The binder, a two-helix minibinder, covers a surface of the bacterial ribosomal silencing factor RsfS made up of an exposed loop, the face of a beta sheet and a neighbouring helical segment.

Target sequence: MTATDHAIELTRAAALAAADKQAADIIAFDVSEQLAITDVFLLCSAANQPQMNAVKDEIERKLLEIGARTIRREGQRESRWILMDYGDIVVHVQHSEERAFYALERLWSDCPTIDLKLP

Starting binder: DRERERIERKIEKTLKFIEKFKEFIREIFRERGPDDPDAIRVARMIRFLIRRSLEALERLLEELRR

Backbone model:
Amino acid sequence: MTATDHAIELTRAAALAAADKQAADIIAFDVSEQLAITDVFLLCSAANQPQMNAVKDEIERKLLEIGARTIRREGQRESRWILMDYGDIVVHVQHSEERAFYALERLWSDCPTIDLKLP
Amino acid sequence: DRERERIERKIEKTLKFIEKFKEFIREIFRERGPDDPDAIRVARMIRFLIRRSLEALERLLEELRR
């Protein structure tokens, strides 16, 4: 079982939005075979709180343009990570200094990555 | 049958990830201490993933009963 075409479309749009706001370490894992919660877990990082908010806003804007509304947001007030749940994908924006980002990536080590086709 | 086996495999994998999430929380608090703000923030995010996984597991178990 692999992530749906729709999930991949959302993933690539979100990744491009993050890149447009200079997010770093953008990577997506196809978790559809491993977990039932979503098809894709997209990770990226930002260097400071204003950039984290800009990445969040751009992702939400771009995904809404293609019909995807954020179902749940977590962590926004703590400035170290923001998690946006779209059902078909989950997006995690992390402060680049946050050590847990690299630890969280380890959790997905058995999952294939998705080619984001970023410039 | 194949569909039932697929659902059962997904349940097993989800349970394994819940245990991975729990161990991850234990490790970060062991390493950083119970009052570390970074550890608390990461644990909260991981607990959110655990909660979502439990909700998904409930749906899979319901599907298996059909």
């Amino acid at each position: 079982m692999t992530a749906t075409d729709h999930a991949i479309e959302l993933t690539r749009a979100a990744a491009l939005a993050a890149a447009d706001k200079q997010a770093a370490d953008i990577i997506a894992f196809d978790v559809s075979e491993q977990l039932a919660i979503t098809d894709v877990f997209l990770l990226c990082s930002a260097a400071n709180q204003p950039q984290m908010n800009a990445v969040k806003d751009e992702i939400e804007r771009k995904l809404l343009e293609i019909g995807a509304r954020t179902i749940r947001r977590e962590g926004q007030r703590e400035s170290r990570w923001i998690l946006m749940d779209y059902g078909d994908i989950v997006v995690h924006v992390q402060h680049s200094e946050e050590r847990a980002f690299y630890a969280l990536e380890r959790l997905w080590s058995d999952c294939p990555t998705i080619d984001l086709k970023l410039p | 049958d194949r569909e039932r086996e697929r659902i059962e495999r997904k349940i097993e994998k989800t349970l394994k990830f819940i245990e991975k999430f729990k161990e991850f929380i234990r490790e970060i608090f062991r390493e950083r201490g119970p009052d570390d703000p970074d550890a608390i923030r990461v644990a909260r995010m991981i607990r959110f993933l655990i909660r979502r996984s439990l909700e998904a597991l409930e749906r899979l178990l319901e599907e298996l009963r059909r």

All structures and binding effects here are computed, so experiments might show otherwise. Each variant swaps binder residues in the parent, the best design so far, and its swaps are kept only if it becomes the new parent.

## Variant 1: E31D, F48I, A56Q

Binder Phe48 lies against target Arg72, Glu74 and Leu83, and Ala56 against target Ala36 and Ile37; Glu31 has no steady partner. The swaps are predicted to be neutral. Ile48 meets target Glu74 and Trp81 while Gln56 keeps the loop contacts, suggesting an even trade.

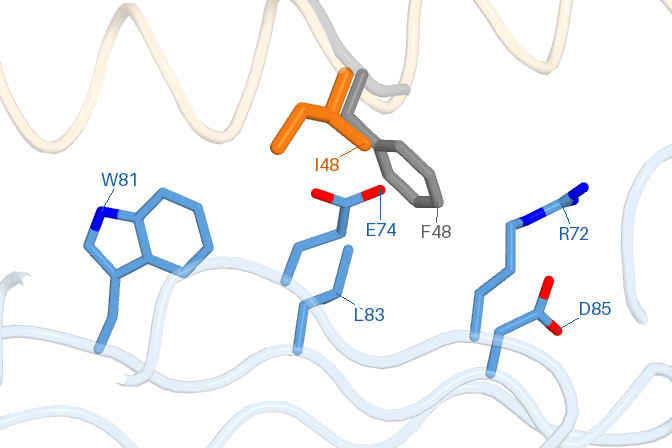
F48I near target Arg72, Glu74 and Trp81, with the old side chain gray, the new orange and the target blue. Here and below, any dashes link polar atoms that lie close in one sampled model; the discussion ignores those that don't recur across predictions.

## Variant 2: K10I, L60S

Binder Lys10 hydrogen-bonds to the backbone of target Ser32, and Leu60 grazes target Ala36. This variant scores below the parent. It cannot be placed reliably, so contacts offer no explanation.

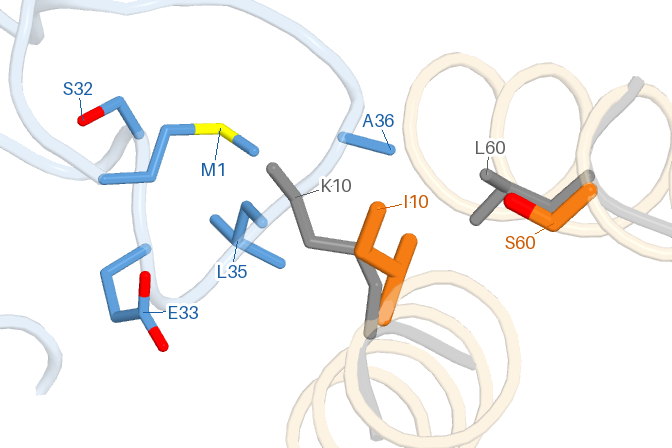
K10I and L60S, laid onto the parent's pose near target Ser32 and Ala36.

## Variant 3: F17M, E31K, F48Y

Binder Phe17 touches target Gln34, Leu35 and Trp108, Phe48 sits on the sheet, and Glu31 is unengaged. The combination is predicted to be beneficial and becomes the parent. Tyr48 adds a hydrogen bond to target Asp85, Lys31 reaches target Phe101, and Met17 retains target Leu35 and Trp108. Adding a hydroxyl while keeping the ring may help, though no swap is isolated.

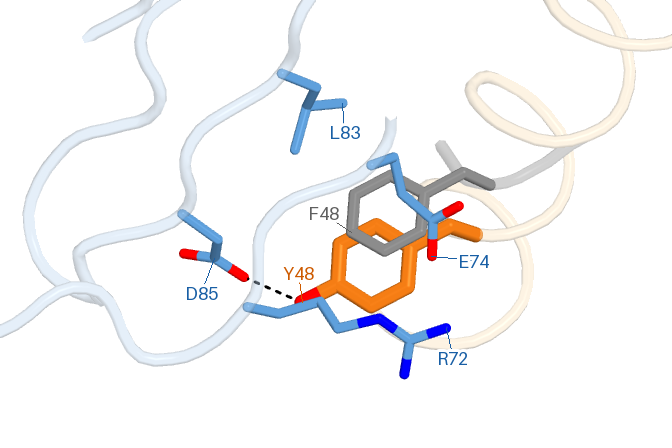
F48Y beside target Arg72, Leu83 and Asp85.

## Variant 4: A39M, M45Y

Binder Ala39 brushes target Tyr102, while Met45 rests on target Glu74, Trp81 and Leu83. The pair scores far below the parent. No dependable pose emerges; perhaps the larger side chains crowd the interface.

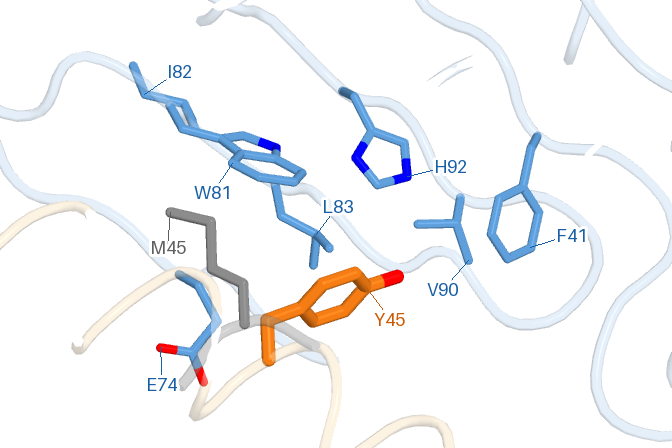
M45Y among target Glu74, Trp81 and Leu83.

## Variant 5: K10L, I28V, M45Q

Binder Lys10 now touches target Ala36, Ile28 touches target Tyr102, and Met45 covers the sheet. The predicted effect is neutral. Gln45 keeps methionine's neighbours and hydrogen-bonds to the backbone and side chain of target Trp81. Leu10 adds target Met1, and Val28 keeps its partner. The new bonds may only repay the cost of burying an amide.

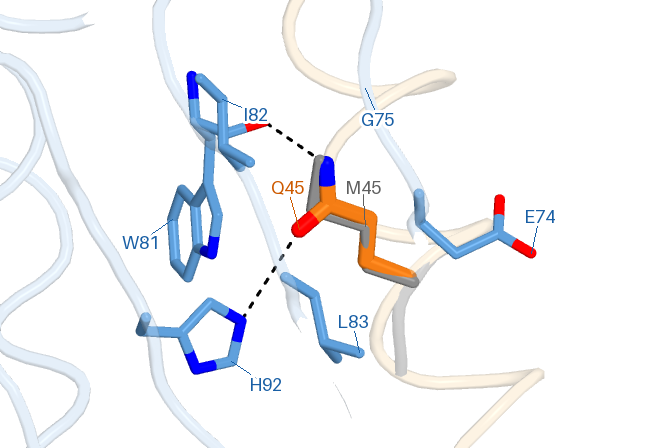
M45Q beside target Glu74, Trp81 and Leu83.

## Variant 6: F24I, R32Y, R52Q

Binder Phe24 and Arg32 lean on the helical segment, while Arg52 bonds to the backbone of target Ile37 and forms a salt bridge with target Asp85. These swaps are predicted to be deleterious. Gln52 loses both bonds and Ile24 retains only target Leu107, losses that probably outweigh Tyr32's new contacts around target Arg99.

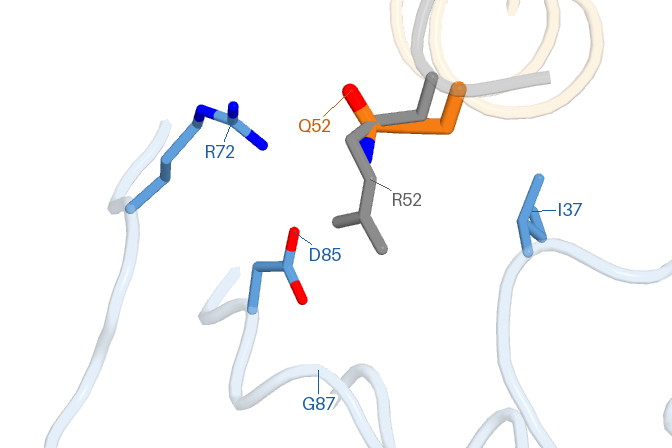
R52Q between target Ile37 and Asp85.

## Variant 7: D1S, I28V, R41L, M45Q

Binder Asp1 has no steady contact, Ile28 meets target Tyr102, Arg41 skims target Ser79, and Met45 lies on the sheet. Scoring above the parent, this variant replaces it. Gln45 again bonds to target Trp81, and Lys31 to the backbone of target Phe101. Variant 5 shared I28V and M45Q, so the difference involves D1S, R41L or keeping Lys10; the contacts do not say which.

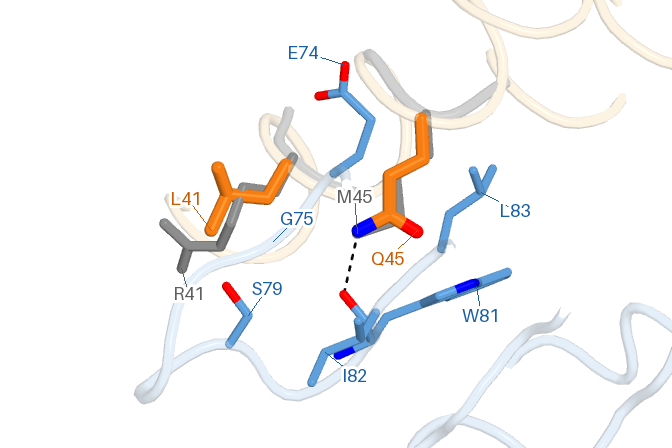
M45Q and R41L near target Ser79, Trp81 and Leu83.

## Variant 8: K31R, R52Y

Binder Lys31 bonds to target Phe101, and Arg52 links target Ile37 and Asp85. The result is predicted to be strongly deleterious. Arg31 lets go of Phe101, and Tyr52 touches more residues but makes neither of arginine's bonds. Extra packing seems a poor substitute for these polar links.

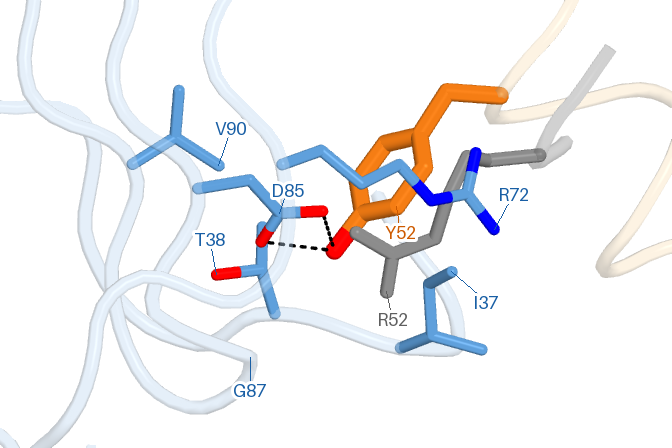
R52Y among target Ile37, Arg72 and Asp85.

## Variant 9: K31S, L41K, A56W

Binder Lys31 holds target Phe101, while Leu41 only grazes target Ser79 and Ala56 the loop. The variant scores far below the parent. Ser31 loses the backbone bond, Lys41 finds no steady partner, and Trp56 presses on target Ala36 and Ile37. The lost bond or tryptophan's bulk could be responsible.

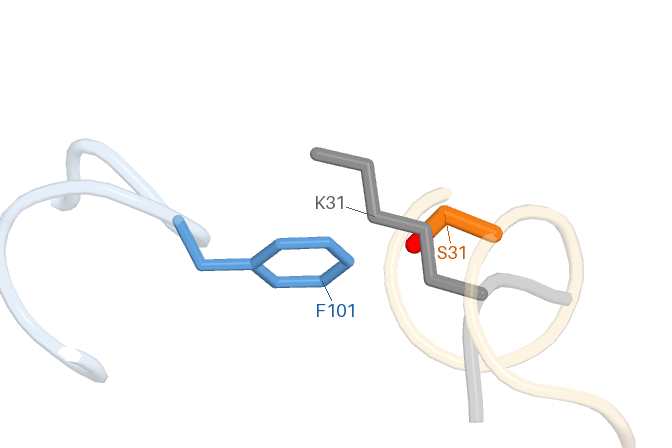
K31S next to target Phe101.

## Variant 10: K13Y, A39V, R52D

Binder Lys13 and Arg52 form salt bridges with target Glu33 and Asp85 respectively, and Ala39 brushes target Tyr102. Together the swaps are predicted to be highly deleterious. The pose is uncertain, but neither bridge can survive, and Asp52 would plausibly repel Asp85.

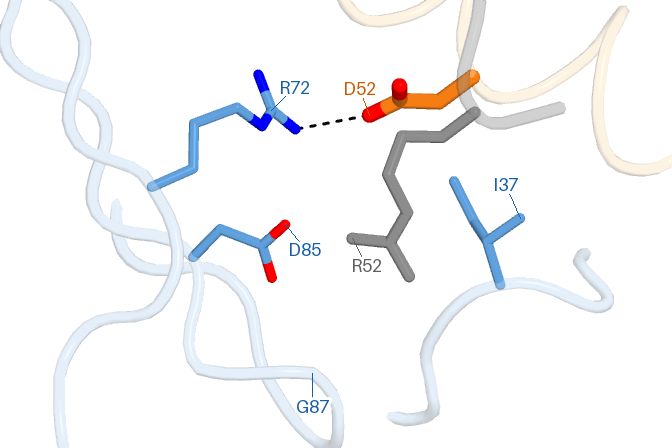
R52D near target Ile37, Arg72 and Asp85.

## Variant 11: F24I, R32N, D38Y, R51E

Binder Phe24 nestles among target Trp81, Tyr102, Leu104 and Leu107, and Arg32 pairs with target Glu98. Binder Asp38 and Arg51 face like charges, target Glu98 and Arg72. This set scores well below the parent. Ile24 again keeps only Leu107 and Asn32 disengages, which likely costs more than relieving the repulsions gains.

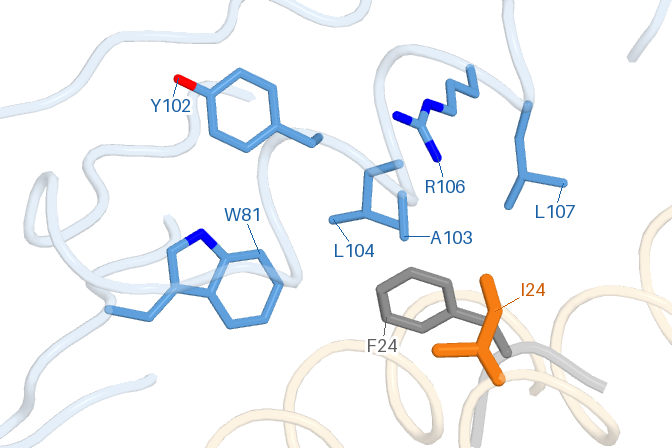
F24I among target Trp81, Tyr102, Leu104 and Leu107.

## Variant 12: T14Y, F21L, R32F

Binder Thr14 skims the loop, Phe21 spans target Leu35, Leu107 and Trp108, and Arg32 pairs with target Glu98. A strongly deleterious effect is predicted. Tyr14 meets target Ala36, but Leu21 reaches only Leu107, and Phe32 exchanges the salt bridge for contact with target Arg99 and Ala100. Either loss may matter.

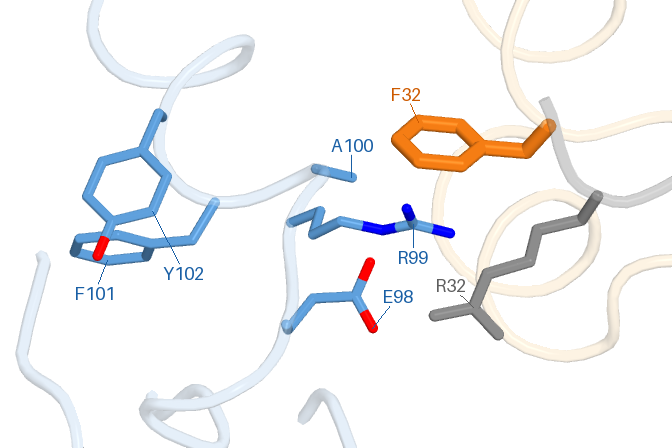
R32F near target Glu98, Arg99 and Ala100.

## Variant 13: K13N, V42I, L61R

Binder Lys13 pairs with target Glu33, Val42 touches target Trp81 and Tyr102, and Leu61 has no steady contact. The variant scores above the parent and succeeds it. Ile42 meets the same rings, while Asn13, Lys10 and Thr14 bond to the target loop's backbone. Fuller packing or a better-seated loop could explain the gain.

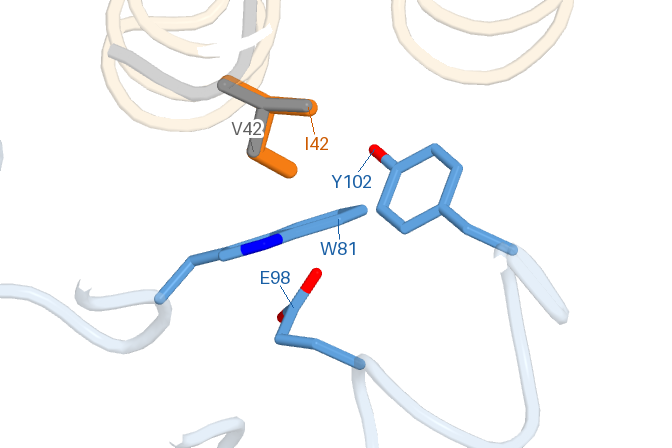
V42I beside target Trp81 and Tyr102.

## Variant 14: N13S, F24A, Y48T

Binder Asn13 bonds to target Gln34, Phe24 sits against target Trp81 and the helical segment, and Tyr48 bonds to target Asp85. The swaps are predicted to be severely deleterious. No reliable pose remains, possibly because two well-packed rings disappear at once.

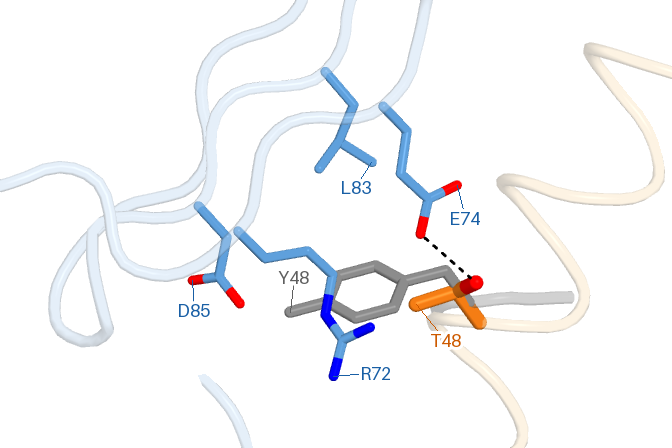
Y48T near target Arg72, Leu83 and Asp85.

## Variant 15: Y48F, R52D

Binder Tyr48 and Arg52 both bond to target Asp85, with Arg52 also holding the backbone of target Ile37 and Gly87. The pair scores far below the parent. Phe48 touches only target Arg72, with which Asp52 forms a salt bridge. That bridge apparently cannot replace the network around Asp85.

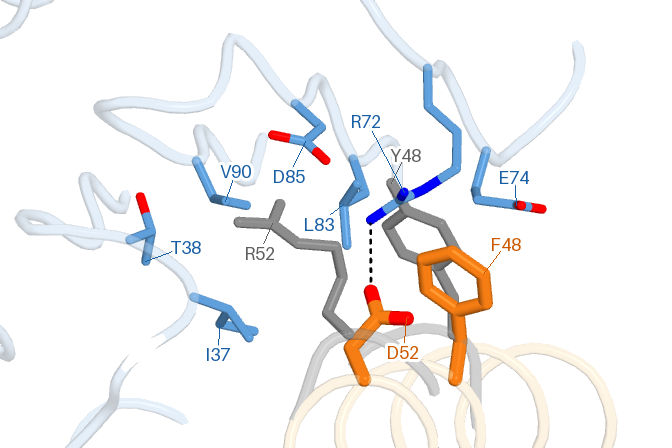
Y48F and R52D around target Ile37, Arg72 and Asp85.

## Variant 16: N13H, T14K, E27P

Binder Asn13 and Thr14 bond to the backbone of target Gln34 and Ala36, and Glu27 pairs with target Arg106. The prediction is strongly deleterious. Lys14 bonds to Gln34, but the pose shifts and the salt bridge disappears. Proline, lacking a backbone amide hydrogen, may distort the first helix.

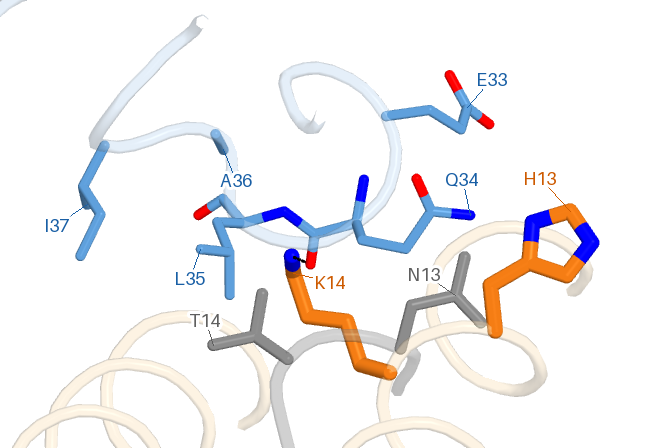
T14K and N13H along target Glu33, Gln34 and Ala36.

## Variant 17: K10V, R32M, D38K, A56S

Binder Lys10 bonds to target Ser32, Ala56 touches target Ala36, and Arg32 and Asp38 both face target Glu98. This variant scores below the parent. Val10 and Ser56 engage the loop, but Met32 loses the salt bridge and Lys38 approaches target Arg80, so poorer charge matching is a plausible cause.

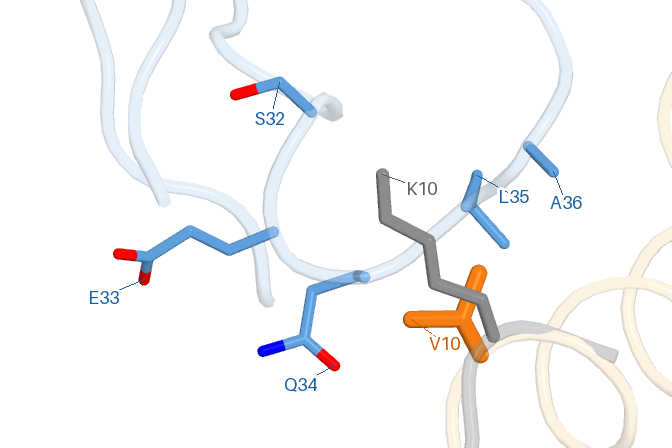
K10V against target Gln34, Leu35 and Ala36.

## Variant 18: K10L, D38T

Binder Lys10 contacts target Ser32 and Leu35, and Asp38 sits near the like-charged target Glu98. Predicted to be beneficial, the pair is kept. Leu10 rests on target Leu35 and Ala36, and uncharged Thr38 touches Glu98. Since K10L was part of neutral variant 5, relief of repulsion may matter more, though neither swap is tested alone.

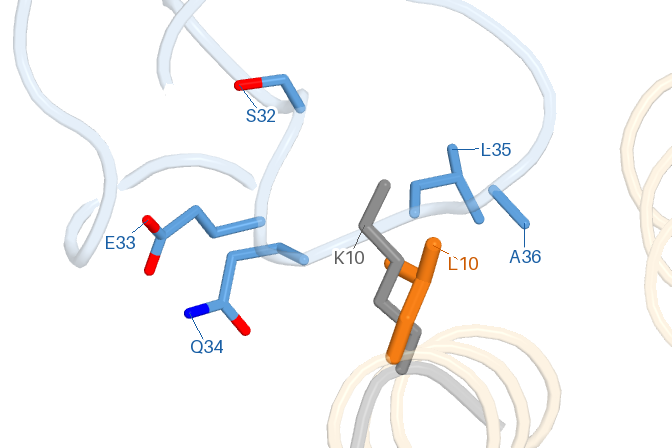
K10L against target Leu35 and Ala36.

## What the target wants

Variant 18 is the best design overall and scores far above the start, carrying D1S, K10L, K13N, F17M, I28V, E31K, D38T, R41L, V42I, M45Q, F48Y and L61R.

Final binder: SRERERIERLIENTLKMIEKFKEFIREVFRKRGPDDPTAILIARQIRYLIRRSLEALERLREELRR

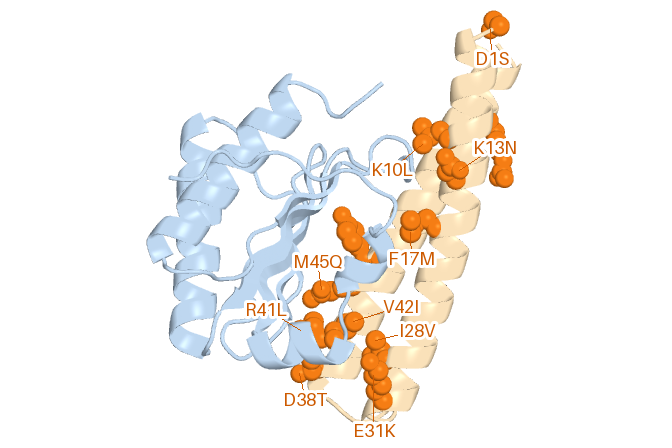
The final complex, target pale blue and binder pale orange, with side chains changed from the start as orange spheres.

Because swaps come in groups, preferences at single positions are inferences. On the binder's first helix, the predictions favor aromatic rings at 21 and 24 against target Leu35, Tyr102, Leu104, Leu107 and Trp108. Around these, binder Asn13 and Thr14 bond to the loop backbone, while Glu27, Lys31 and Arg32 hold target Arg106, Phe101 and Glu98 respectively.

On the second helix, they favor an uncharged residue at 38, a branched hydrophobic one at 42, and glutamine or methionine at 45 beside target Trp81. Tyrosine at 48 and arginine at 52 together engage target Asp85. The predictions disfavor designs that shrink the central rings, replace binder Arg32 or Arg52, put large rings at 45 or 56, or introduce proline mid-helix.